# Substitutions in a nanobody against a Halobacteria ArsR family regulator

The target is an ArsR family transcriptional regulator from Halobacteria.

Target sequence: MNGRQSKRADEPTPRDHGHDGQPELADISTETVCDLLGDRYARRLLTLLVERPRTGRELIEETDMSRPTVYRRLGRLRTSGLVRTETELDTDGHHRNRFYATVNGCDFAVGDTGIETRVRPSDDDRSGRGGSITSGHDE

Starting nanobody, numbered sequentially along the chain: QVQLVESGGGLVQPGGRLRLSCAASGFTFSDAIMQWYRQSPGTERELVAAIDPSGTYTDYGDSVKGRFTISRDNAKTTVYLEMNSLKPEDTATYYCSARYGLLRYWGRGTQVTVSS

All structures and outcomes here are computed predictions, with no binding measurements behind them.

## D52G and T58S

Both substitutions are in the binder's CDR2, where neither D52 nor T58 touches the target consistently. The mutant comes out behind in the prediction, so the starting design remains the incumbent. No reliable pose emerges, and contacts do not explain the loss. Glycine might loosen the loop, but its effect is not tested separately.

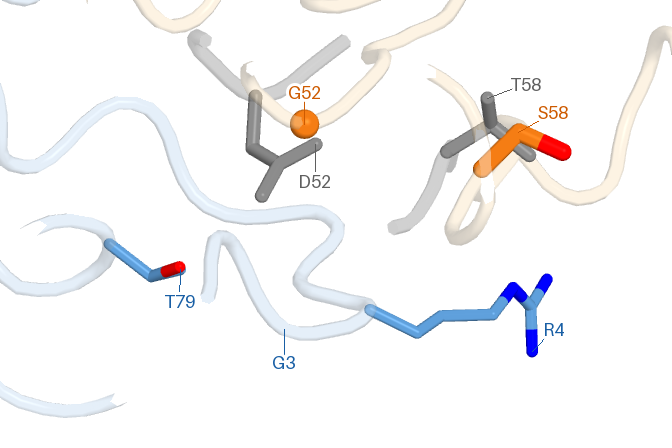
D52G and T58S near target G3, R4 and T79, with old side chains gray, new ones orange and target residues blue. Dashes in these pictures mark polar contacts in a single prediction; the text goes by what most predictions agree on, which may be fewer bonds.

## T28N and R104I

T28 in CDR1 only grazes target T85, while R104 in CDR3 shares a backbone hydrogen bond with target E24. Predicted binding is stronger, and this mutant becomes the incumbent.

N28 hydrogen-bonds to both the backbone and side chain of target T85. I104 keeps the backbone bond and also rests against target E24 and A26. In the shifted pose, binder Y100 gains a bond to the target T85 backbone. A β-branched hydrophobic residue plausibly suits the backbone pairing at 104, though either substitution could account for the gain.

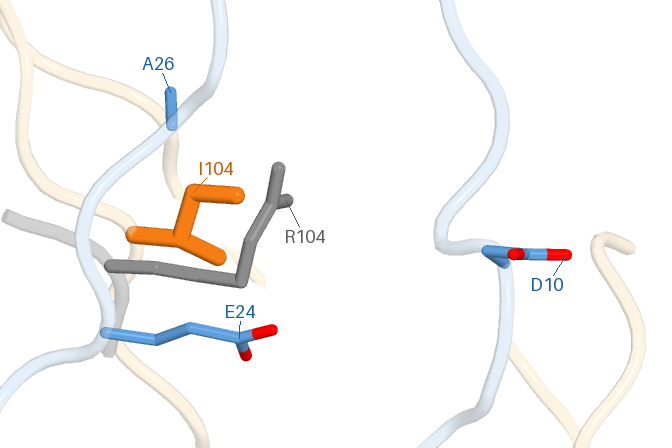
R104I with target D10, E24 and A26.

## D59T and L102T

D59 in CDR2 has no regular partner. L102 in CDR3 pairs its backbone with target A26 and nestles among target I28, T102, V103, V119 and P121. The result is a large predicted loss, and neither substitution is kept.

The mutant cannot be placed with confidence. Threonine is shorter and more polar than leucine and probably fills this mostly hydrophobic patch poorly, although D59T may contribute.

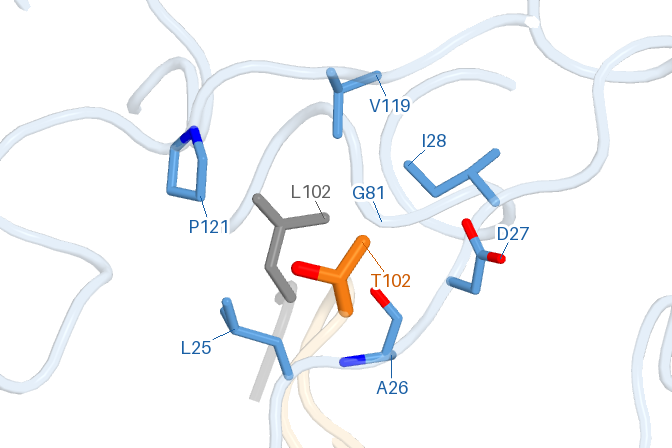
L102T laid onto the incumbent's pose, among target residues including A26, I28, V119 and P121.

## G101E and L102Y

In CDR3, G101 lightly brushes target G81, R84 and T102, and its neighbor L102 occupies the hydrophobic patch. This pair is expected to reduce affinity, so the incumbent stays.

There is no dependable pose to inspect. Both substitutions add bulk and polarity close to the target, which makes crowding a reasonable guess.

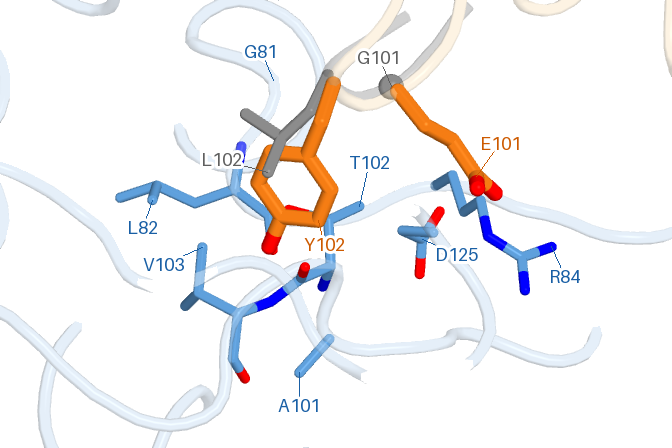
G101E and L102Y laid onto the incumbent's pose, near target G81, R84, T102 and V103.

## G55D

G55 in CDR2 makes no persistent contact with the target. Predicted binding is essentially unchanged, and the substitution is not adopted.

D55 finds no partner either, but the pose moves. Binder D31 gives up its salt bridge to target R78 and its bond to the target T85 backbone, while gaining a bond to target T87. Binder I33 settles against target R78 and T79. Such exchanges may roughly cancel.

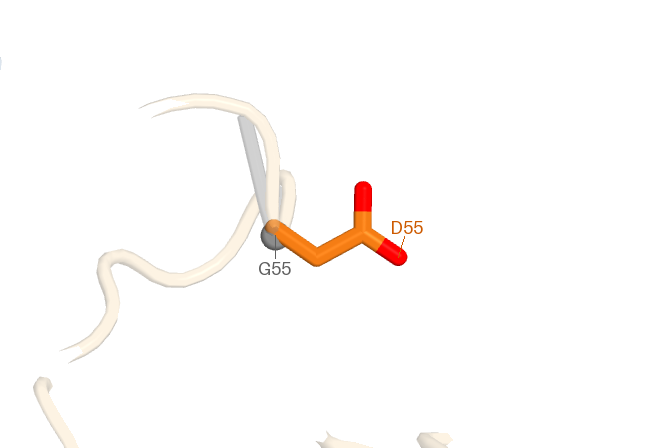
G55D with the old binder laid onto the new pose and no target residue close enough to draw.

## L102Y

Here tyrosine alone replaces the CDR3 leucine that contacts target I28, T102, V103, V119 and P121. The mutant is a far poorer predicted binder and is dropped.

Although it yields no trustworthy pose, it shows that L102Y is damaging without G101E. The likely reason is that a rigid ring with a hydroxyl fits badly in a space that suits leucine.

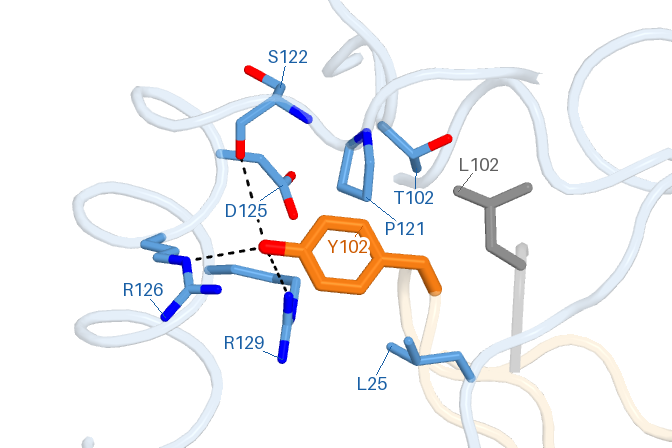
L102Y with target residues including L25, T102, P121 and D125.

## D31E

D31 in CDR1 forms a salt bridge with target R78 and hydrogen-bonds to the backbone and side chain of target T85. Lengthening it gives a predicted loss, so aspartate stays.

E31 retains the salt bridge and lies against both target residues, but the two hydrogen bonds disappear. Binder N28 also loses its bond to the target T85 side chain. Charge alone seems insufficient, as the extra methylene probably puts the carboxylate out of position for hydrogen bonding.

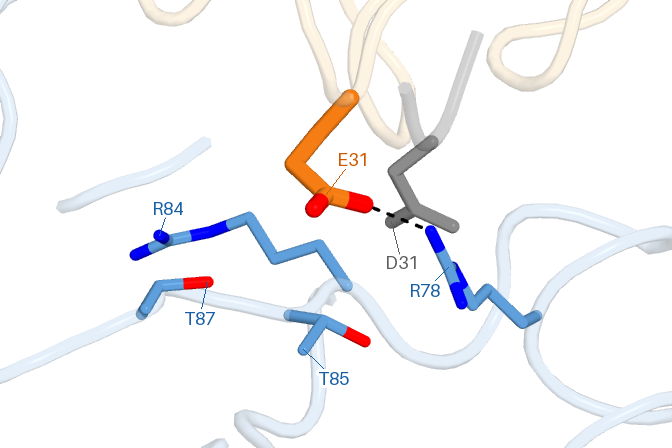
D31E with target R78, R84, T85 and T87.

## N28T, P53L and Y57G

N28, which bonds twice to target T85, reverts to threonine. In CDR2, P53 has no stable contact and Y57 leans on target R4. The triple mutant comes out ahead in the prediction and takes over as the incumbent.

T28 keeps only the bond to the target T85 backbone, and G57 contacts nothing consistently. L53 now reaches R78 and T79 on a target helix. That added packing is an appealing explanation, but the three effects cannot be separated.

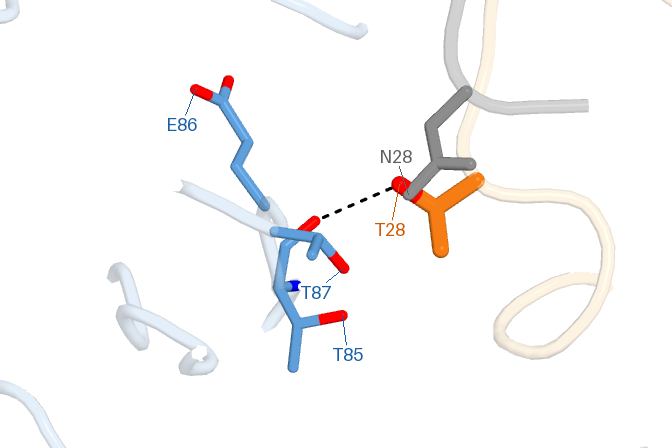
N28T with target T85, E86 and T87.

## Y100H

Y100 in CDR3 contacts target R84 and G131 and hydrogen-bonds to the target T85 backbone. The mutant comes out about level in the prediction, leaving the incumbent in place.

H100 retains only the contact with target R84, while framework W106 gains a hydrogen bond to target E24. The smaller ring appears adequate, perhaps helped by that new bond.

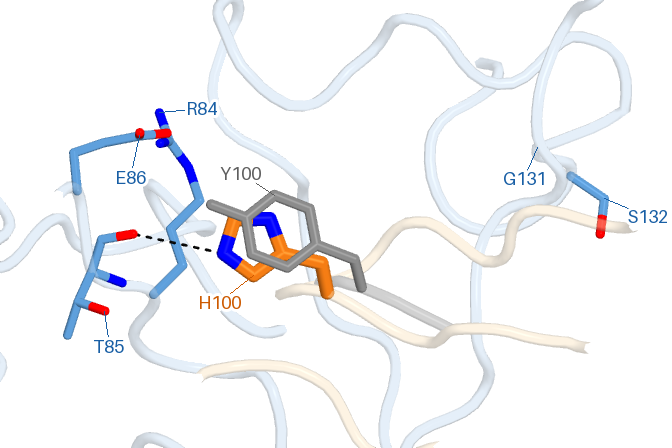
Y100H with target R84, T85, E86, G131 and S132.

## S54W

S54, beside the newly adopted L53 in CDR2, has no lasting target contact. Tryptophan here is expected to enhance affinity, and it is carried forward.

With the pose adjusted, W54 lies against target G75. Glycine leaves an exposed stretch of helix surface, which a broad indole can probably cover where serine falls short.

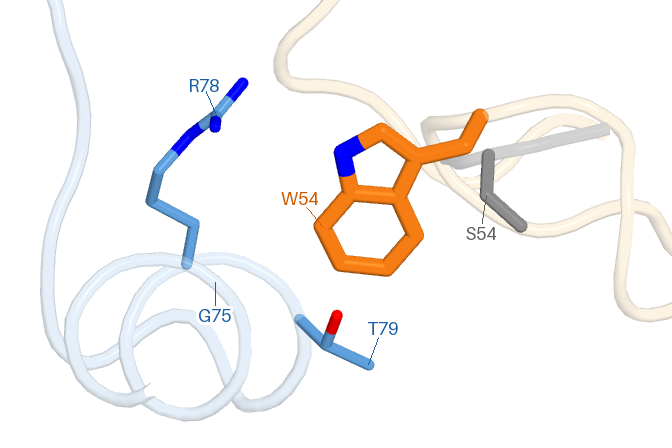
S54W with target G75, R78 and T79.

## L102F and L103P

Binder L102 pairs with the target A26 backbone and contacts target I28, T102, V103 and P121. Next along CDR3, L103 touches target P23, L25, S127 and G128. Predicted binding is much weaker, and both leucines stay.

No convincing pose is found. Phenylalanine may crowd the patch, and proline may distort the backbone between the two binder residues that pair with target A26 and E24.

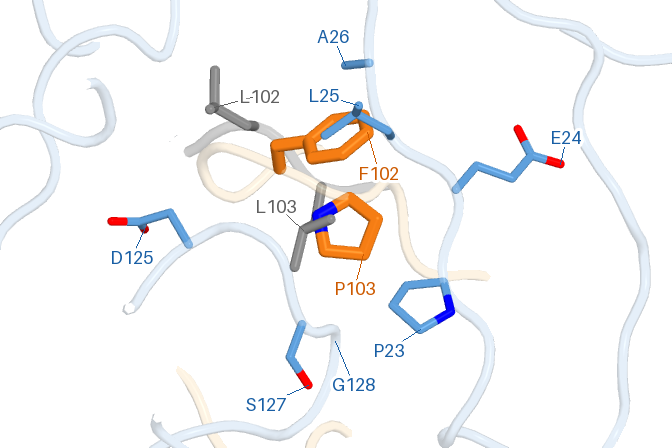
L102F and L103P laid onto the incumbent's pose, near target P23, E24, L25 and A26.

## Y105H

Y105 in CDR3 rests on target P23. The substitution brings neither a clear predicted gain nor a loss, and the incumbent stands.

H105 meets the same proline despite a shift in pose, suggesting that this contact does not specifically need tyrosine.

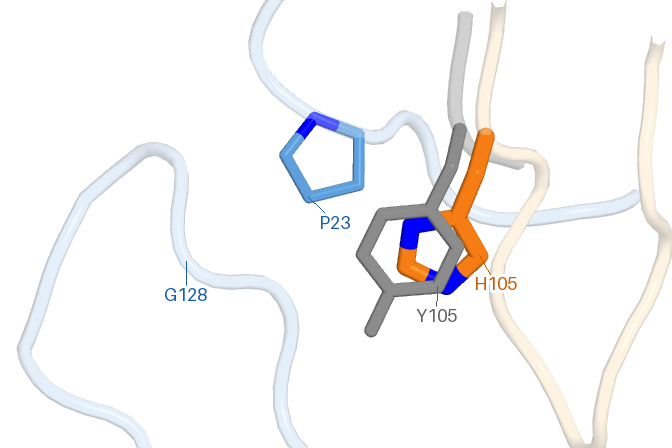
Y105H with target P23 and G128.

## D31E and L102F

This mutant alters D31, which engages target R78, R84 and T85, together with L102 in the hydrophobic patch. It falls far behind in the prediction and is discarded.

Its pose is too uncertain to read. D31E alone gives a smaller loss in an earlier background, and both mutants containing F102 fare very badly. That casts suspicion on phenylalanine without isolating it.

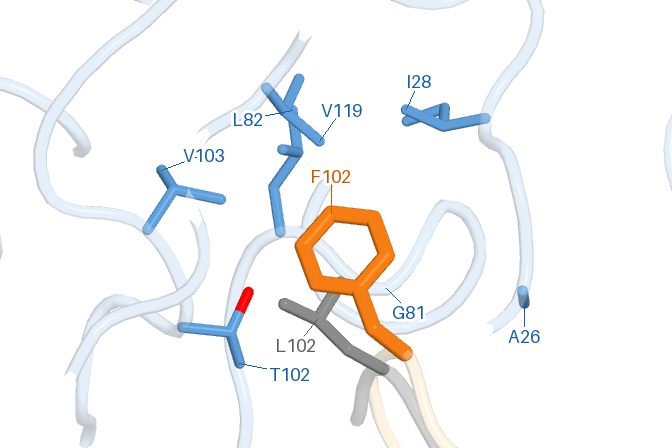
L102F with target residues including A26, I28, T102 and V103.

## A32G and Y100H

A32 in CDR1 has no consistent partner, while Y100 contacts target R84 and bonds to the target T85 backbone. Together the substitutions make a better predicted binder, which becomes the incumbent.

G32 still makes no regular contact, and H100 preserves both of tyrosine's interactions, so these contacts do not explain the gain. Since Y100H alone is neutral before W54 is added, glycine may help CDR1 settle, or the benefit may depend on the combination.

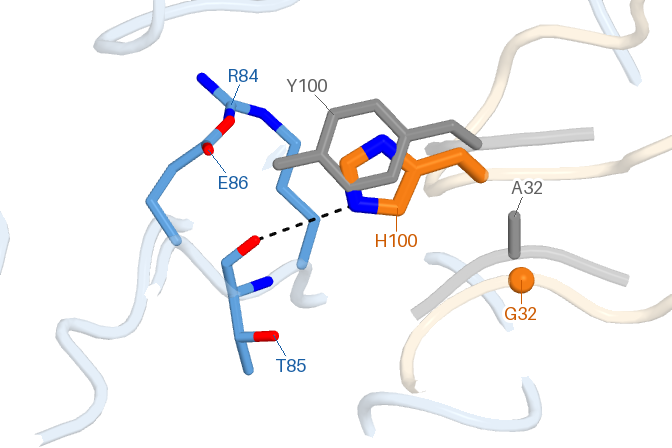
A32G and Y100H with target R84, T85 and E86.

## Y105N

Asparagine replaces the CDR3 ring that sits against target P23. Expected affinity stays about the same, so tyrosine is retained.

N105 still touches that proline and adds a hydrogen bond to the target G21 backbone. Meanwhile, binder H100 loses its hold on target R84 and T85, and binder L103 leaves target L25. The new bond may simply offset those losses.

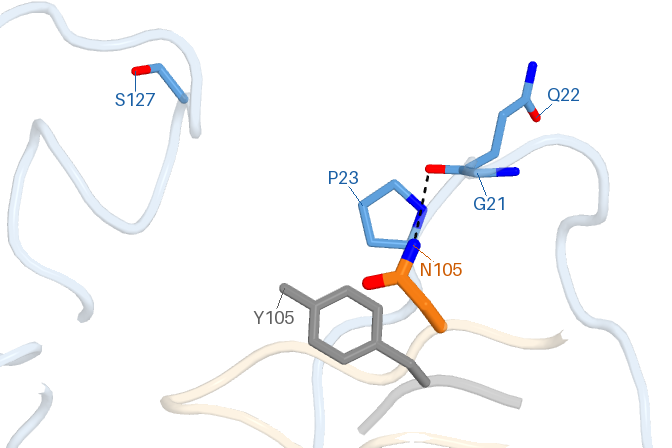
Y105N with target G21, Q22, P23 and S127.

## H100N and L102I

In the incumbent's CDR3, H100 engages target R84 and T85. L102 contacts target L25, I28, T102 and P121 and pairs with the target A26 backbone. The predicted loss is large, and the pair is rejected.

N100 reproduces histidine's contacts. I102 keeps the backbone bond but leaves target I28 and picks up target G81 and D125. Binder D31 moves toward target E86 and T87, losing its salt bridge and its bond to the target T85 backbone. Isoleucine's earlier branching may reseat the binder unfavorably, though H100N could share the blame.

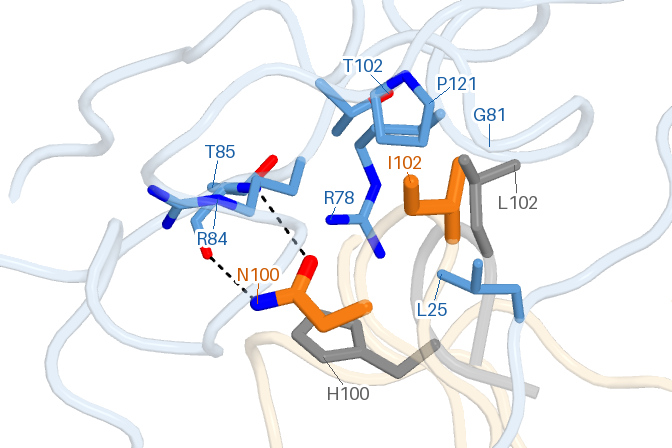
H100N and L102I with target residues including L25, G81, R84, T85 and P121.

## T28Y

T28 in CDR1 now hydrogen-bonds to target E86. Tyrosine is expected to reduce affinity sharply, so threonine remains.

Y28 lies against target T87 and H95 without that bond. As the pose shifts, binder D31 loses its contact with target R84 and its bond to the target T85 backbone, and binder R99 parts from target A26. The bulky ring probably displaces CDR1 from a strand that the smaller threonine and asparagine can both bond to.

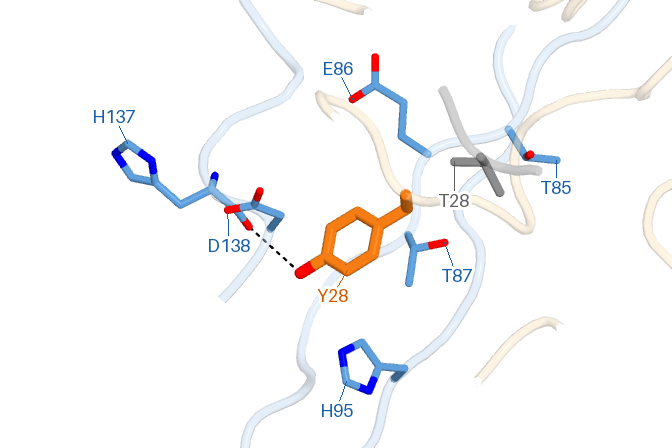
T28Y with target residues including T85, E86, T87 and H95.

## The best design and what the predictions favor

The best design is the A32G and Y100H mutant, which also carries P53L, S54W, Y57G and R104I. Its predicted binding is far stronger than the starting nanobody's, and its interface is modelled with confidence.

Its sequence: QVQLVESGGGLVQPGGRLRLSCAASGFTFSDGIMQWYRQSPGTERELVAAIDLWGTGTDYGDSVKGRFTISRDNAKTTVYLEMNSLKPEDTATYYCSARHGLLIYWGRGTQVTVSS

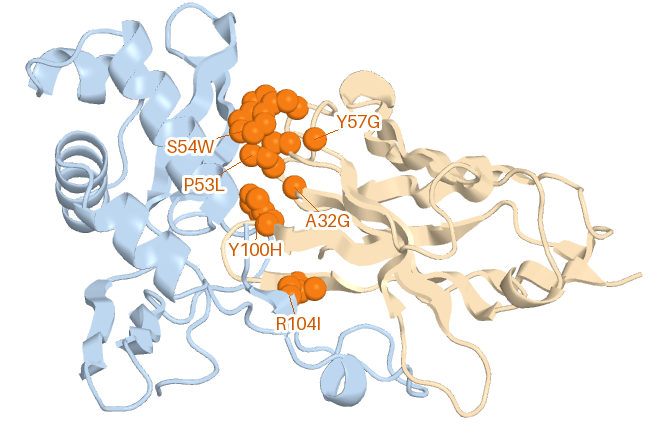
The whole complex, with the target pale blue, the binder pale orange and side chains that differ from the start as orange spheres.

The predictions favor a CDR3 whose backbone pairs with target A26 and E24 through binder positions 102 and 104. Leucine is preferred at 102, against target L25, I28, T102 and P121, with binder L103 and I104 adding hydrophobic contact alongside. Tyrosine or histidine serves at binder position 100, next to target R84, and position 105 tolerates tyrosine, histidine or asparagine.

In CDR1, they favor short polar side chains: aspartate at 31 for target R78 and T85, and threonine or asparagine at 28 for the target strand at T85 and E86. In CDR2, they favor hydrophobic cover for the target helix from G75 to T79, with direct support for W54 and only shared evidence for L53.

The substitutions to avoid are D31E, T28Y and L102Y, each a predicted loss alone. Threonine, phenylalanine and isoleucine at binder position 102 appear only alongside other substitutions, but every mutant that gives up this leucine is a poorer predicted binder.